# Reading an antibody interface on a HicA-like toxin

The antibody Fv in this series covered a mixed surface on the HicA-like toxin of the HicAB toxin-antitoxin system: the nonpolar side chains of an N-terminal helix, a loop carrying acidic residues, and the C-terminal tail.

Target sequence: MSKFEKLLLKVLSGKSDKNLSISDLKTLLTQLGFQDRGGAGSHTIYKRDEIPEMINIQSTKDGKAKPYQVKQIREIIIYYKLSKQ

Starting Fv: VH: EVQLVESGGGLVQPGGSLRLSCAASGFTIIVYYMNWVRQAPGKGLEWVGEIFKVTTIRTTHYAESVKGRFTISRDDSKNSLYLQMNSLKTEDTAVYYCARLGTITVITGGKIHNESPWGQGTTVTVSS VL: DIVMTQTPLSLSVTPGQPASISCKSSQSVLLGKSNNRLNWVLQKPGQSPQRLIYEASNRASGVPDRFSGSGSGTDFTLKISRVEAEDVGVYYCMQTLEGTTFGQGTKLEIK

This is the structural model for those sequences.
């Protein structure tokens, strides 16, 4: 299983939402074609032109993603069928 | 190299059953929509159905022509896709393909990776 | 089900000449702002199908730039700027928005 496939499975499964790193989420978003649009303070905004929603990634002191961020990303992948073109 | 290999085709009488297999290599089927597509002799491509299944998400969709008779399943430990065909009809005679349709676009090192593999097909003949 | 209708169903083209194939869907295949779930697939004689175009206008890896896709919503076009002998086969549009459905196919022949 490739690194990308492992990351994607972790997000889609919903079983790892408390154990995903901010770095892993940023990597996955970039690999899915989202662009880093900068942000304010601890926030980084990810955008993909054909998708109206944007994704806000907030850094944390332990480097772990917040579960609601993982859920948001999962819902966007499912709704826009980013695992399907 | 990504690859799909179908097997299990053959001759079967109307009303019979047959199970097709598709072995995947070079990628992990769990995270992709996997599909069966068929082509009757001298005819065009016809989608049979799709499966996408991870722990929290389950989606299987079938063409109306096969709904209730065909079942798509997977064995994740064998990285394999299956098509169980029941109550077969002569109009089910076709070459059956497994395929990864509408695949994920992955960007690594500025390069786009976006494979959409099809197998070689396996022939099913439903005839008296 | 989303019905895909191709025209023409057959083309006979002199090498070096352009070809154009139309695909119309019974309902929009647009997802979100601009993501058209419309693909073009070629089946060469004796071969398995292969994808040419994804998301209406993007060429798949290894597909020559003489192939181009356009359109949005319900109306799509595949163009070949200069047909070559290797382009013979049957061209299908396919939507992937709700399940998958194929057009009837357009057979391209060299005359």
């Amino acid at each position: 299983m490739s690194k990308f496939e492992k990351l994607l499975l972790k997000v889609l499964s919903g079983k790892s939402d408390k154990n995903l790193s901010i770095s892993d989420l940023k990597t996955l978003l970039t690999q899915l074609g989202f662009q880093d649009r900068g942000g304010a303070g601890s926030h980084t905004i990810y955008k993909r032109d054909e998708i109206p929603e944007m994704i806000n990634i907030q850094s944390t002191k332990d480097g772990k993603a917040k579960p609601y961020q993982v859920k948001q990303i999962r819902e966007i992948i499912i709704y826009y069928k980013l695992s399907k073109q | 190299e990504v690859q799909l290999v179908e097997s299990g085709g053959g001759l079967v009488q109307p009303g019979g059953s047959l199970r097709l297999s598709c072995a995947a290599s070079g990628f992990t089927i769990i995270v992709y929509y996997m599909n069966w597509v068929r082509q009757a002799p001298g005819k065009g491509l016809e989608w049979v159905g799709e499966i996408f299944k991870v722990t929290t998400i389950r989606t299987t969709h079938y063409a109306e022509s096969v709904k209730g008779r065909f079942t798509i399943s997977r064995d994740d430990s064998k990285n394999s896709l299956y098509l169980q065909m029941n109550s077969l009809k002569t109009e089910d005679t076709a070459v059956y393909y497994c395929a990864r349709l509408g695949t994920i676009t992955v960007i690594t090192g500025g390069k786009i990776h976006n494979e959409s593999p099809w197998g070689q097909g396996t022939t099913v003949t439903v005839s008296s | 089900d989303i019905v895909m209708t191709q025209t023409p169903l057959s083309l006979s083209v002199t090498p070096g000449q352009p070809a154009s194939i139309s695909c119309k869907s019974s309902q929009s295949v647009l997802l979100g702002k601009s993501n058209n779930r419309l693909n073009w697939v070629l089946q060469k004689p004796g071969q398995s199908p292969q994808r040419l175009i994804y998301e209406a206008s993007n060429r798949a890896s290894g597909v020559p730039d003489r192939f181009s896709g356009s359109g949005s919503g319900t109306d799509f076009t595949l163009k070949i700027s200069r047909v070559e002998a290797e382009d013979v086969g049957v061209y299908y549009c396919m939507q992937t928005l709700e399940g998958t459905t194929f057009g009837q196919g357009t057979k391209l022949e060299i005359k």

All structures and changes in binding described here were computed, with none measured by experiment. Numbering runs sequentially along each chain, and antibody residues are labelled heavy or light. Each variant was made from the incumbent, the best design up to that point, and compared with it.

## CDR-L1 at the acidic loop, CDR-H3 at the helix and tail

Light K33→G left predicted binding unchanged. The lysine had rested against target E50 and shared a backbone hydrogen bond with it, whereas glycine only grazed that residue. Those contacts apparently contributed little net benefit, and the starting design remained the incumbent.

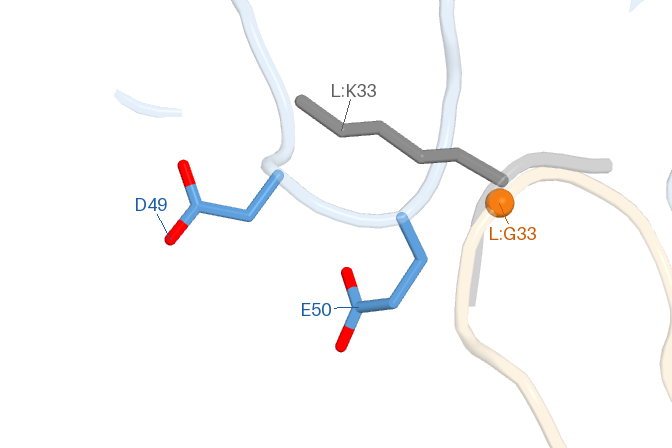
Light K33→G near target D49 and E50, with the old side chain in gray, the new one in orange and target residues in blue. In every panel, a dashed line is a polar contact in that particular model; the text counts only contacts that most of the models share.

Heavy I104→S scored below the incumbent. Isoleucine had lain against target F4 and S83, bridging the helix and tail, while serine could not be placed reliably. A small polar side chain was probably a poor substitute for a hydrocarbon beside an aromatic ring.

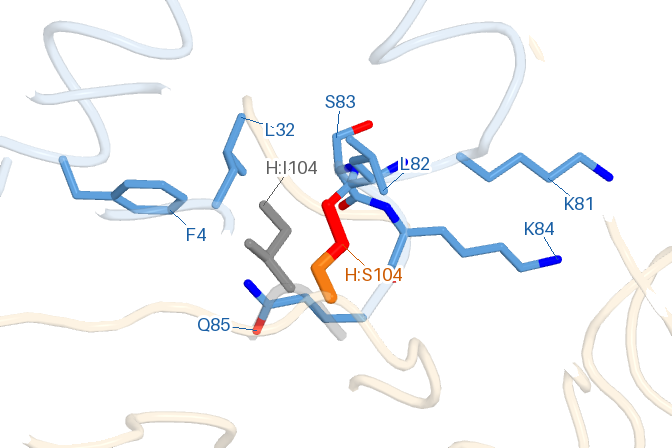
Heavy I104→S among target F4, L32 and the tail from K81 to Q85.

With heavy G102→M, predicted binding was sharply reduced. Glycine had formed a backbone-to-backbone hydrogen bond with target Q85, and the methionine's position was uncertain. So close an approach between backbones may have left no room for a long side chain.

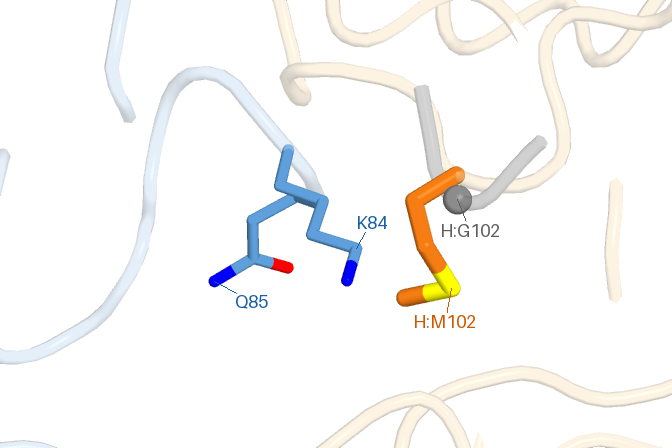
Heavy G102→M beside target K84 and Q85.

Heavy I104→L scored level with the incumbent and was not kept. Leucine preserved the contacts with target F4 and S83 and also reached L32 and L82, while heavy T55 lost touch with target K15. Either branched hydrocarbon seemed to suit this patch.

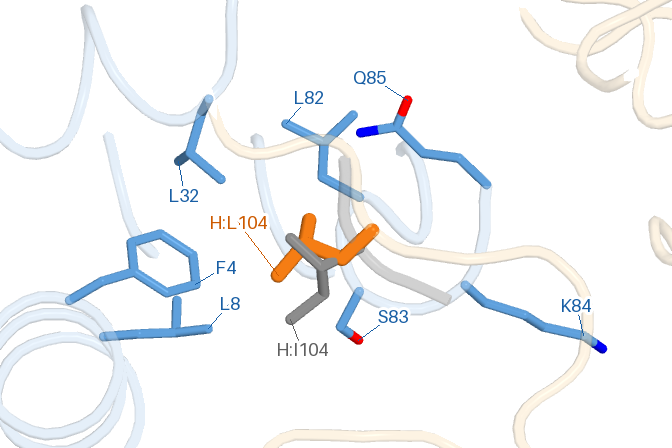
Heavy I104→L with target F4, L8, L32, L82 and S83.

Light S34→K made no appreciable difference to predicted binding. Lysine leaned on target E50, which serine had hardly reached, but light K33 lost its backbone bond to that glutamate and light N35 lost its contact there. The gain and losses may have cancelled.

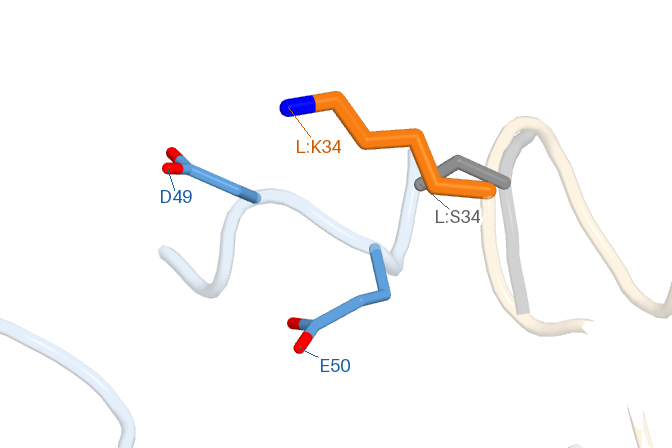
Light S34→K next to target D49 and E50.

## CDR-L3 and CDR-H3 around the C-terminus

Light T100→N greatly improved predicted binding, and this variant became the incumbent. Threonine had made no lasting contact with the target, whereas asparagine hydrogen-bonded to target K84. Its amide reaches farther than a threonine hydroxyl, which plausibly closed the gap. Elsewhere, heavy I57 gained contact with target L12, and light E55 with target Q85.

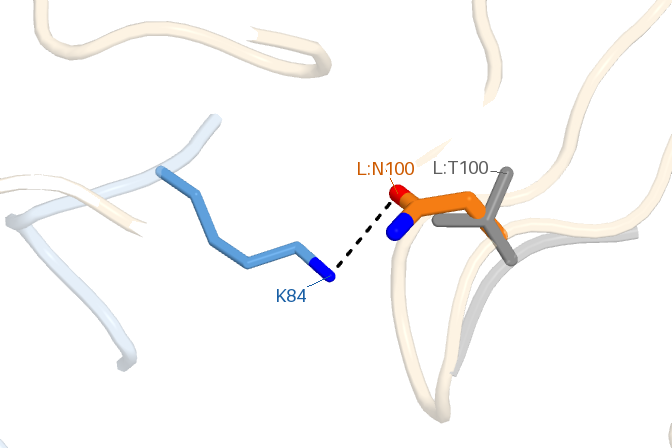
Light T100→N beside target K84.

Heavy T103→G scored above the new incumbent and was carried forward too. Threonine had shared a backbone hydrogen bond with target Q85. Glycine only skimmed target K84 and Q85 in this model, but heavy N114 gained a hydrogen bond to the latter. Removing the side chain may have let the loop settle around the tail, although the contacts did not clearly explain the gain.

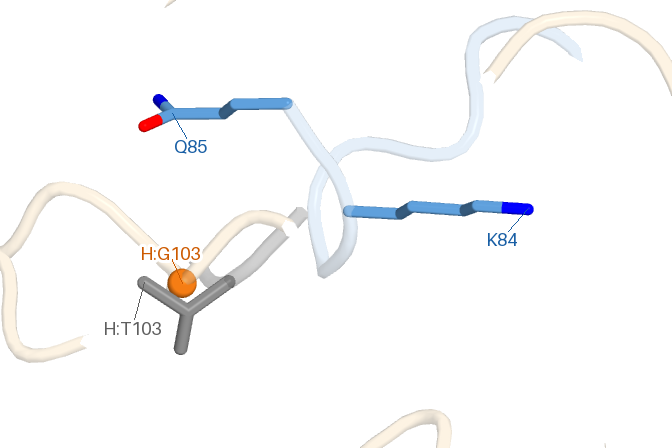
Heavy T103→G with target K84 and Q85.

Predicted binding was unchanged by light L97→Y, which was set aside. Both residues hydrogen-bonded to target K81 through their own backbone, an interaction that need not depend on the side chain. A bond gained between light R51 and target Q85 brought no evident benefit.

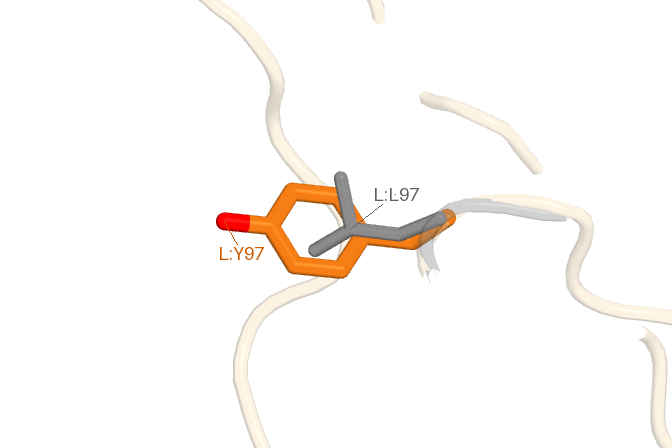
Light L97→Y, with no target residue near enough to be drawn.

Heavy I104→N reduced predicted binding. Asparagine touched target L82 and hydrogen-bonded to the backbone of target K81 and K84, but gave up isoleucine's contacts with F4 and S83. The bond from heavy N114 to target Q85 also disappeared. The new polar bonds apparently could not repay the lost packing.

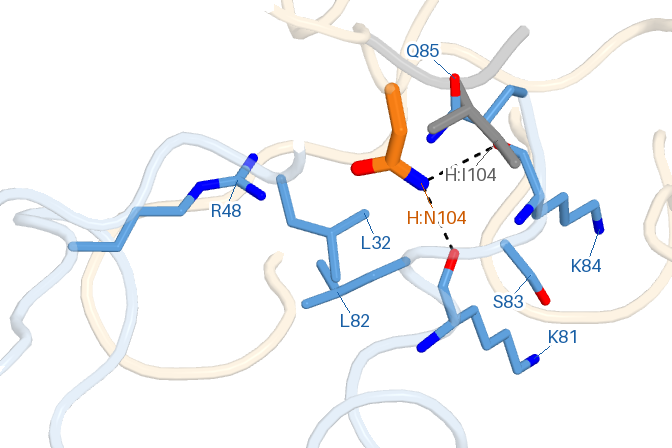
Heavy I104→N among target L32, R48 and the tail from K81 to Q85.

Heavy I104→D scored far below the incumbent. Aspartate lost the contact with target F4 and made only glancing contact with the tail. Taking a charge out of water is costly, which may explain why it fared so poorly where isoleucine and leucine had both served.

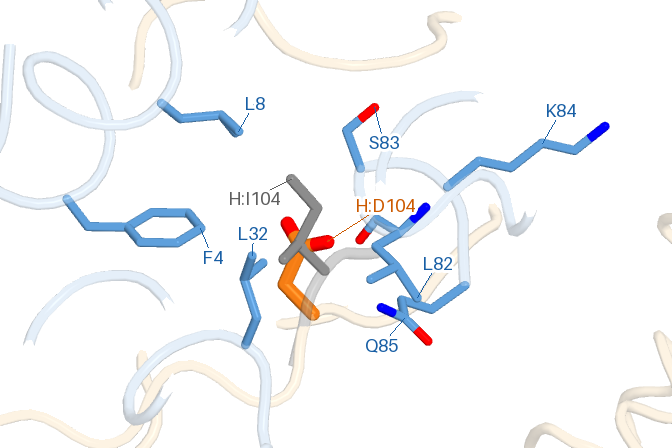
Heavy I104→D with target F4, L8, L32 and the tail from L82 to Q85.

## The light chain beside target E50, Y80 and K81

Light N35→M improved predicted binding and joined the two earlier mutations in the incumbent. Asparagine had only brushed target R48 and E50, while methionine lay against E50, I51 and Y80. Its flexible, nonpolar side chain probably suited the isoleucine and tyrosine surfaces. The gain came despite the loss of a salt bridge from light E55 to target R48 and of the bond from heavy N114 to target Q85.

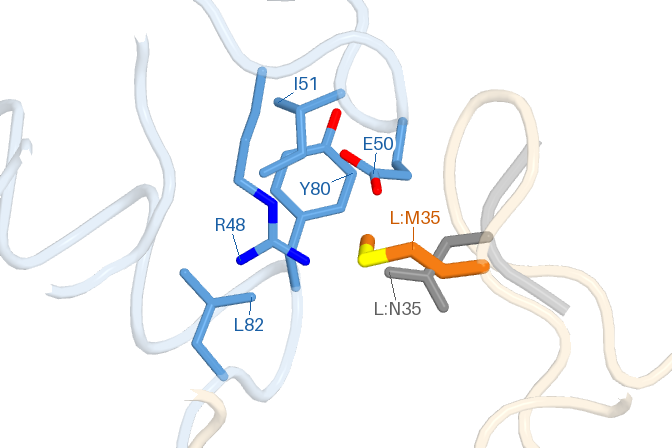
Light N35→M among target R48, E50, I51, Y80 and L82.

The charge reversal light E98→R scored about the same as the incumbent and was dropped. Glutamate had been at the fringe of target K81, and arginine found no stable partner. The position seemed too loosely engaged for its charge to matter.

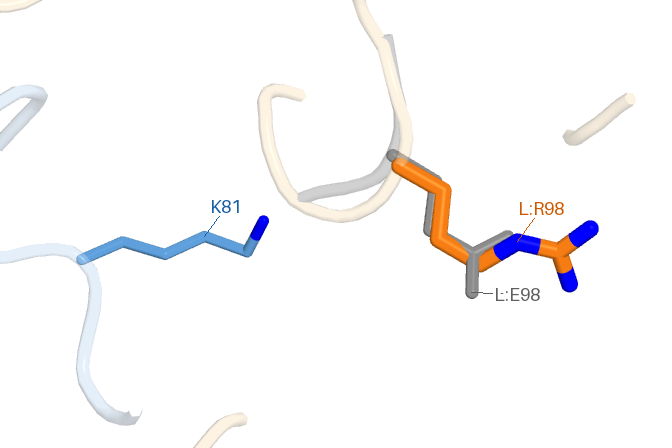
Light E98→R near target K81.

## CDR-H1 and CDR-H2 along the N-terminal helix

After heavy F27→K, predicted binding stayed where it was, as did the incumbent. Neither residue did more than graze target E5. Heavy T28 exchanged its hydrogen bonds to that glutamate for simple packing, and heavy I30 reached target L9, as part of a reshuffle with no apparent net effect.

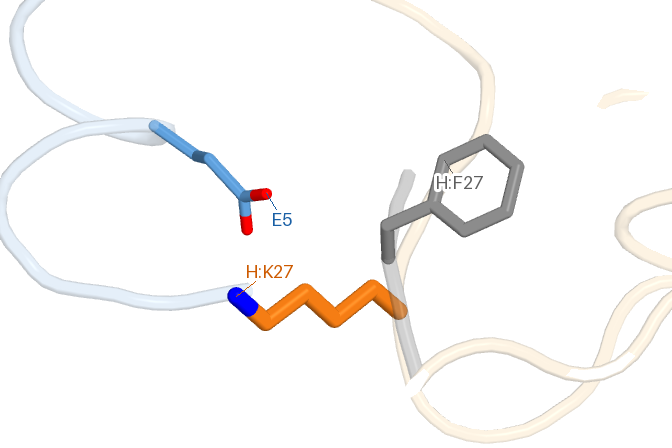
Heavy F27→K near target E5.

Heavy T55→H scored alongside the incumbent and was not retained. Histidine kept threonine's contact with target S13 and extended to K15. Touching a flexible lysine just beyond the helix probably added little.

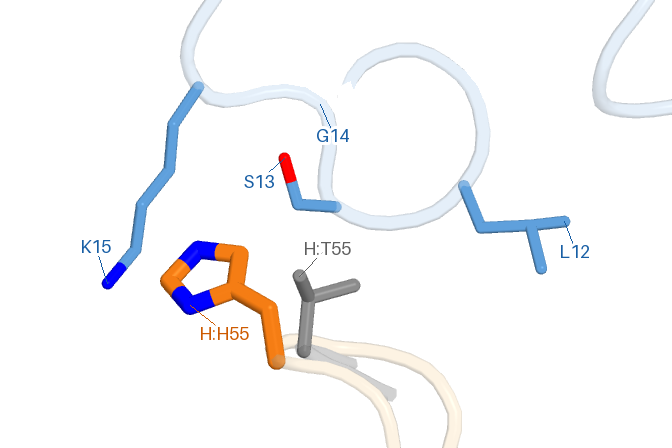
Heavy T55→H with target L12, S13, G14 and K15.

## From the target's tyrosines to its tail and N-terminus

Light G32→N left predicted binding unchanged, so the glycine stayed. Where glycine had scarcely met the target, asparagine contacted Y79 and Y80 and hydrogen-bonded to the latter. Light S34 gained a bond to the backbone of target E50, but light K33 lost its hold on that residue. The loop appeared to trade one set of contacts for another.

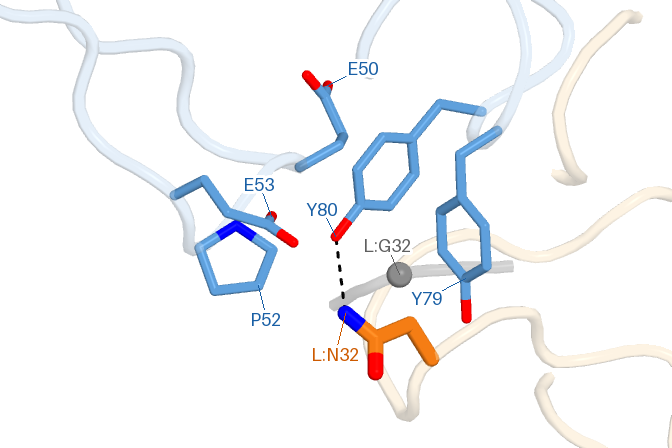
Light G32→N among target E50, P52, E53, Y79 and Y80.

Heavy G103→R brought a large reduction in predicted binding. In the incumbent's model, glycine shared a backbone hydrogen bond with target Q85, whereas arginine only skirted the tail. Hydrogen bonds from heavy T105 to target Q85 and from heavy I107 to target Q31 also vanished, suggesting that the bulky side chain displaced the loop.

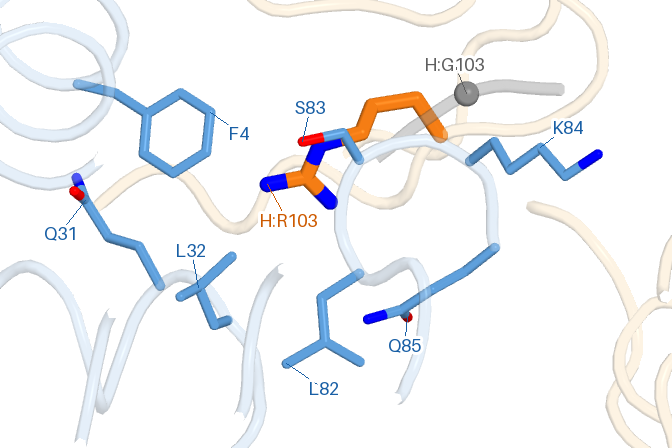
Heavy G103→R with target F4, Q31, L32 and the tail from L82 to Q85.

Heavy V31→W fell far below the incumbent. Tryptophan kept valine's contacts with target L8 and L9 and added M1 and E5, but lost the backbone bond to target S83. Heavy T28 also lost its contact with target M1 and its hydrogen bonds to E5. The large ring probably crowded its neighbour away from the helix.

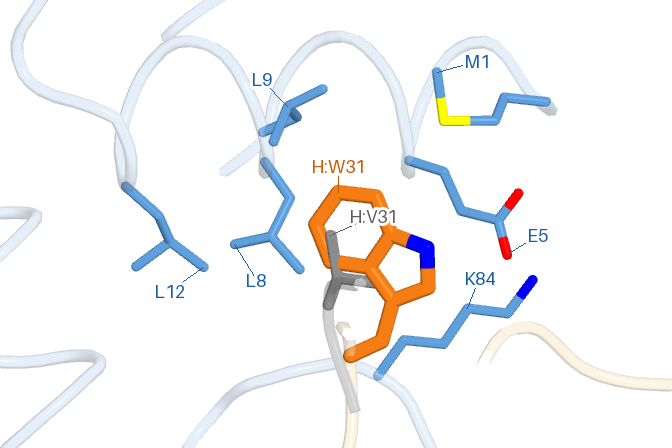
Heavy V31→W among target M1, E5, L8, L9, L12 and K84.

## The whole interface

The best design combined heavy T103→G with light N35→M/T100→N. It scored far above the start, and its interface was predicted with confidence.

Final Fv: VH: EVQLVESGGGLVQPGGSLRLSCAASGFTIIVYYMNWVRQAPGKGLEWVGEIFKVTTIRTTHYAESVKGRFTISRDDSKNSLYLQMNSLKTEDTAVYYCARLGGITVITGGKIHNESPWGQGTTVTVSS VL: DIVMTQTPLSLSVTPGQPASISCKSSQSVLLGKSMNRLNWVLQKPGQSPQRLIYEASNRASGVPDRFSGSGSGTDFTLKISRVEAEDVGVYYCMQTLEGNTFGQGTKLEIK

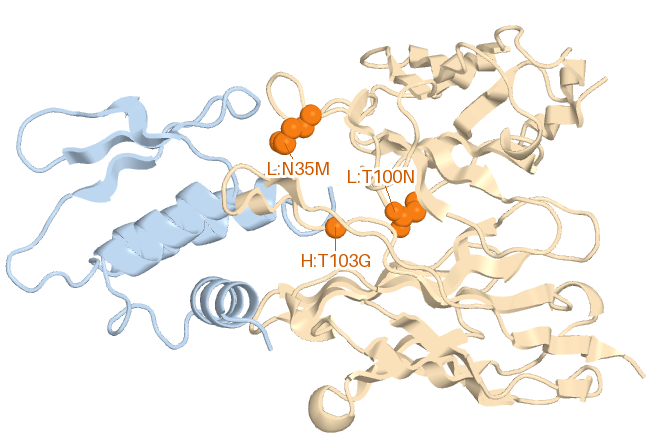
The final complex, with the target in pale blue, the antibody in pale orange and the side chains that differ from the start as orange spheres.

The predictions favored a binder that held the target's tail with polar contacts. Heavy E50 formed a salt bridge with target K84, while light R37, the CDR-L3 backbone and heavy G103 and T105 supplied hydrogen bonds along the tail. Asparagine was strongly preferred to threonine at light 100, although its bond to target K84 was not evident in the final model. Glycine was the best residue tried at heavy 102 and 103, where CDR-H3 ran close to the target's backbone.

On either side of the tail, the predictions favored moderately sized nonpolar side chains: isoleucine or leucine at heavy 104 against target F4, valine at heavy 31 against target L8 and L9, and methionine at light 35 against target I51 and Y80. Extra contacts at the rim generally brought no predicted gain. The changes to avoid were long side chains at heavy 102 or 103, a bulky ring at heavy 31, and polar or, above all, acidic residues at heavy 104.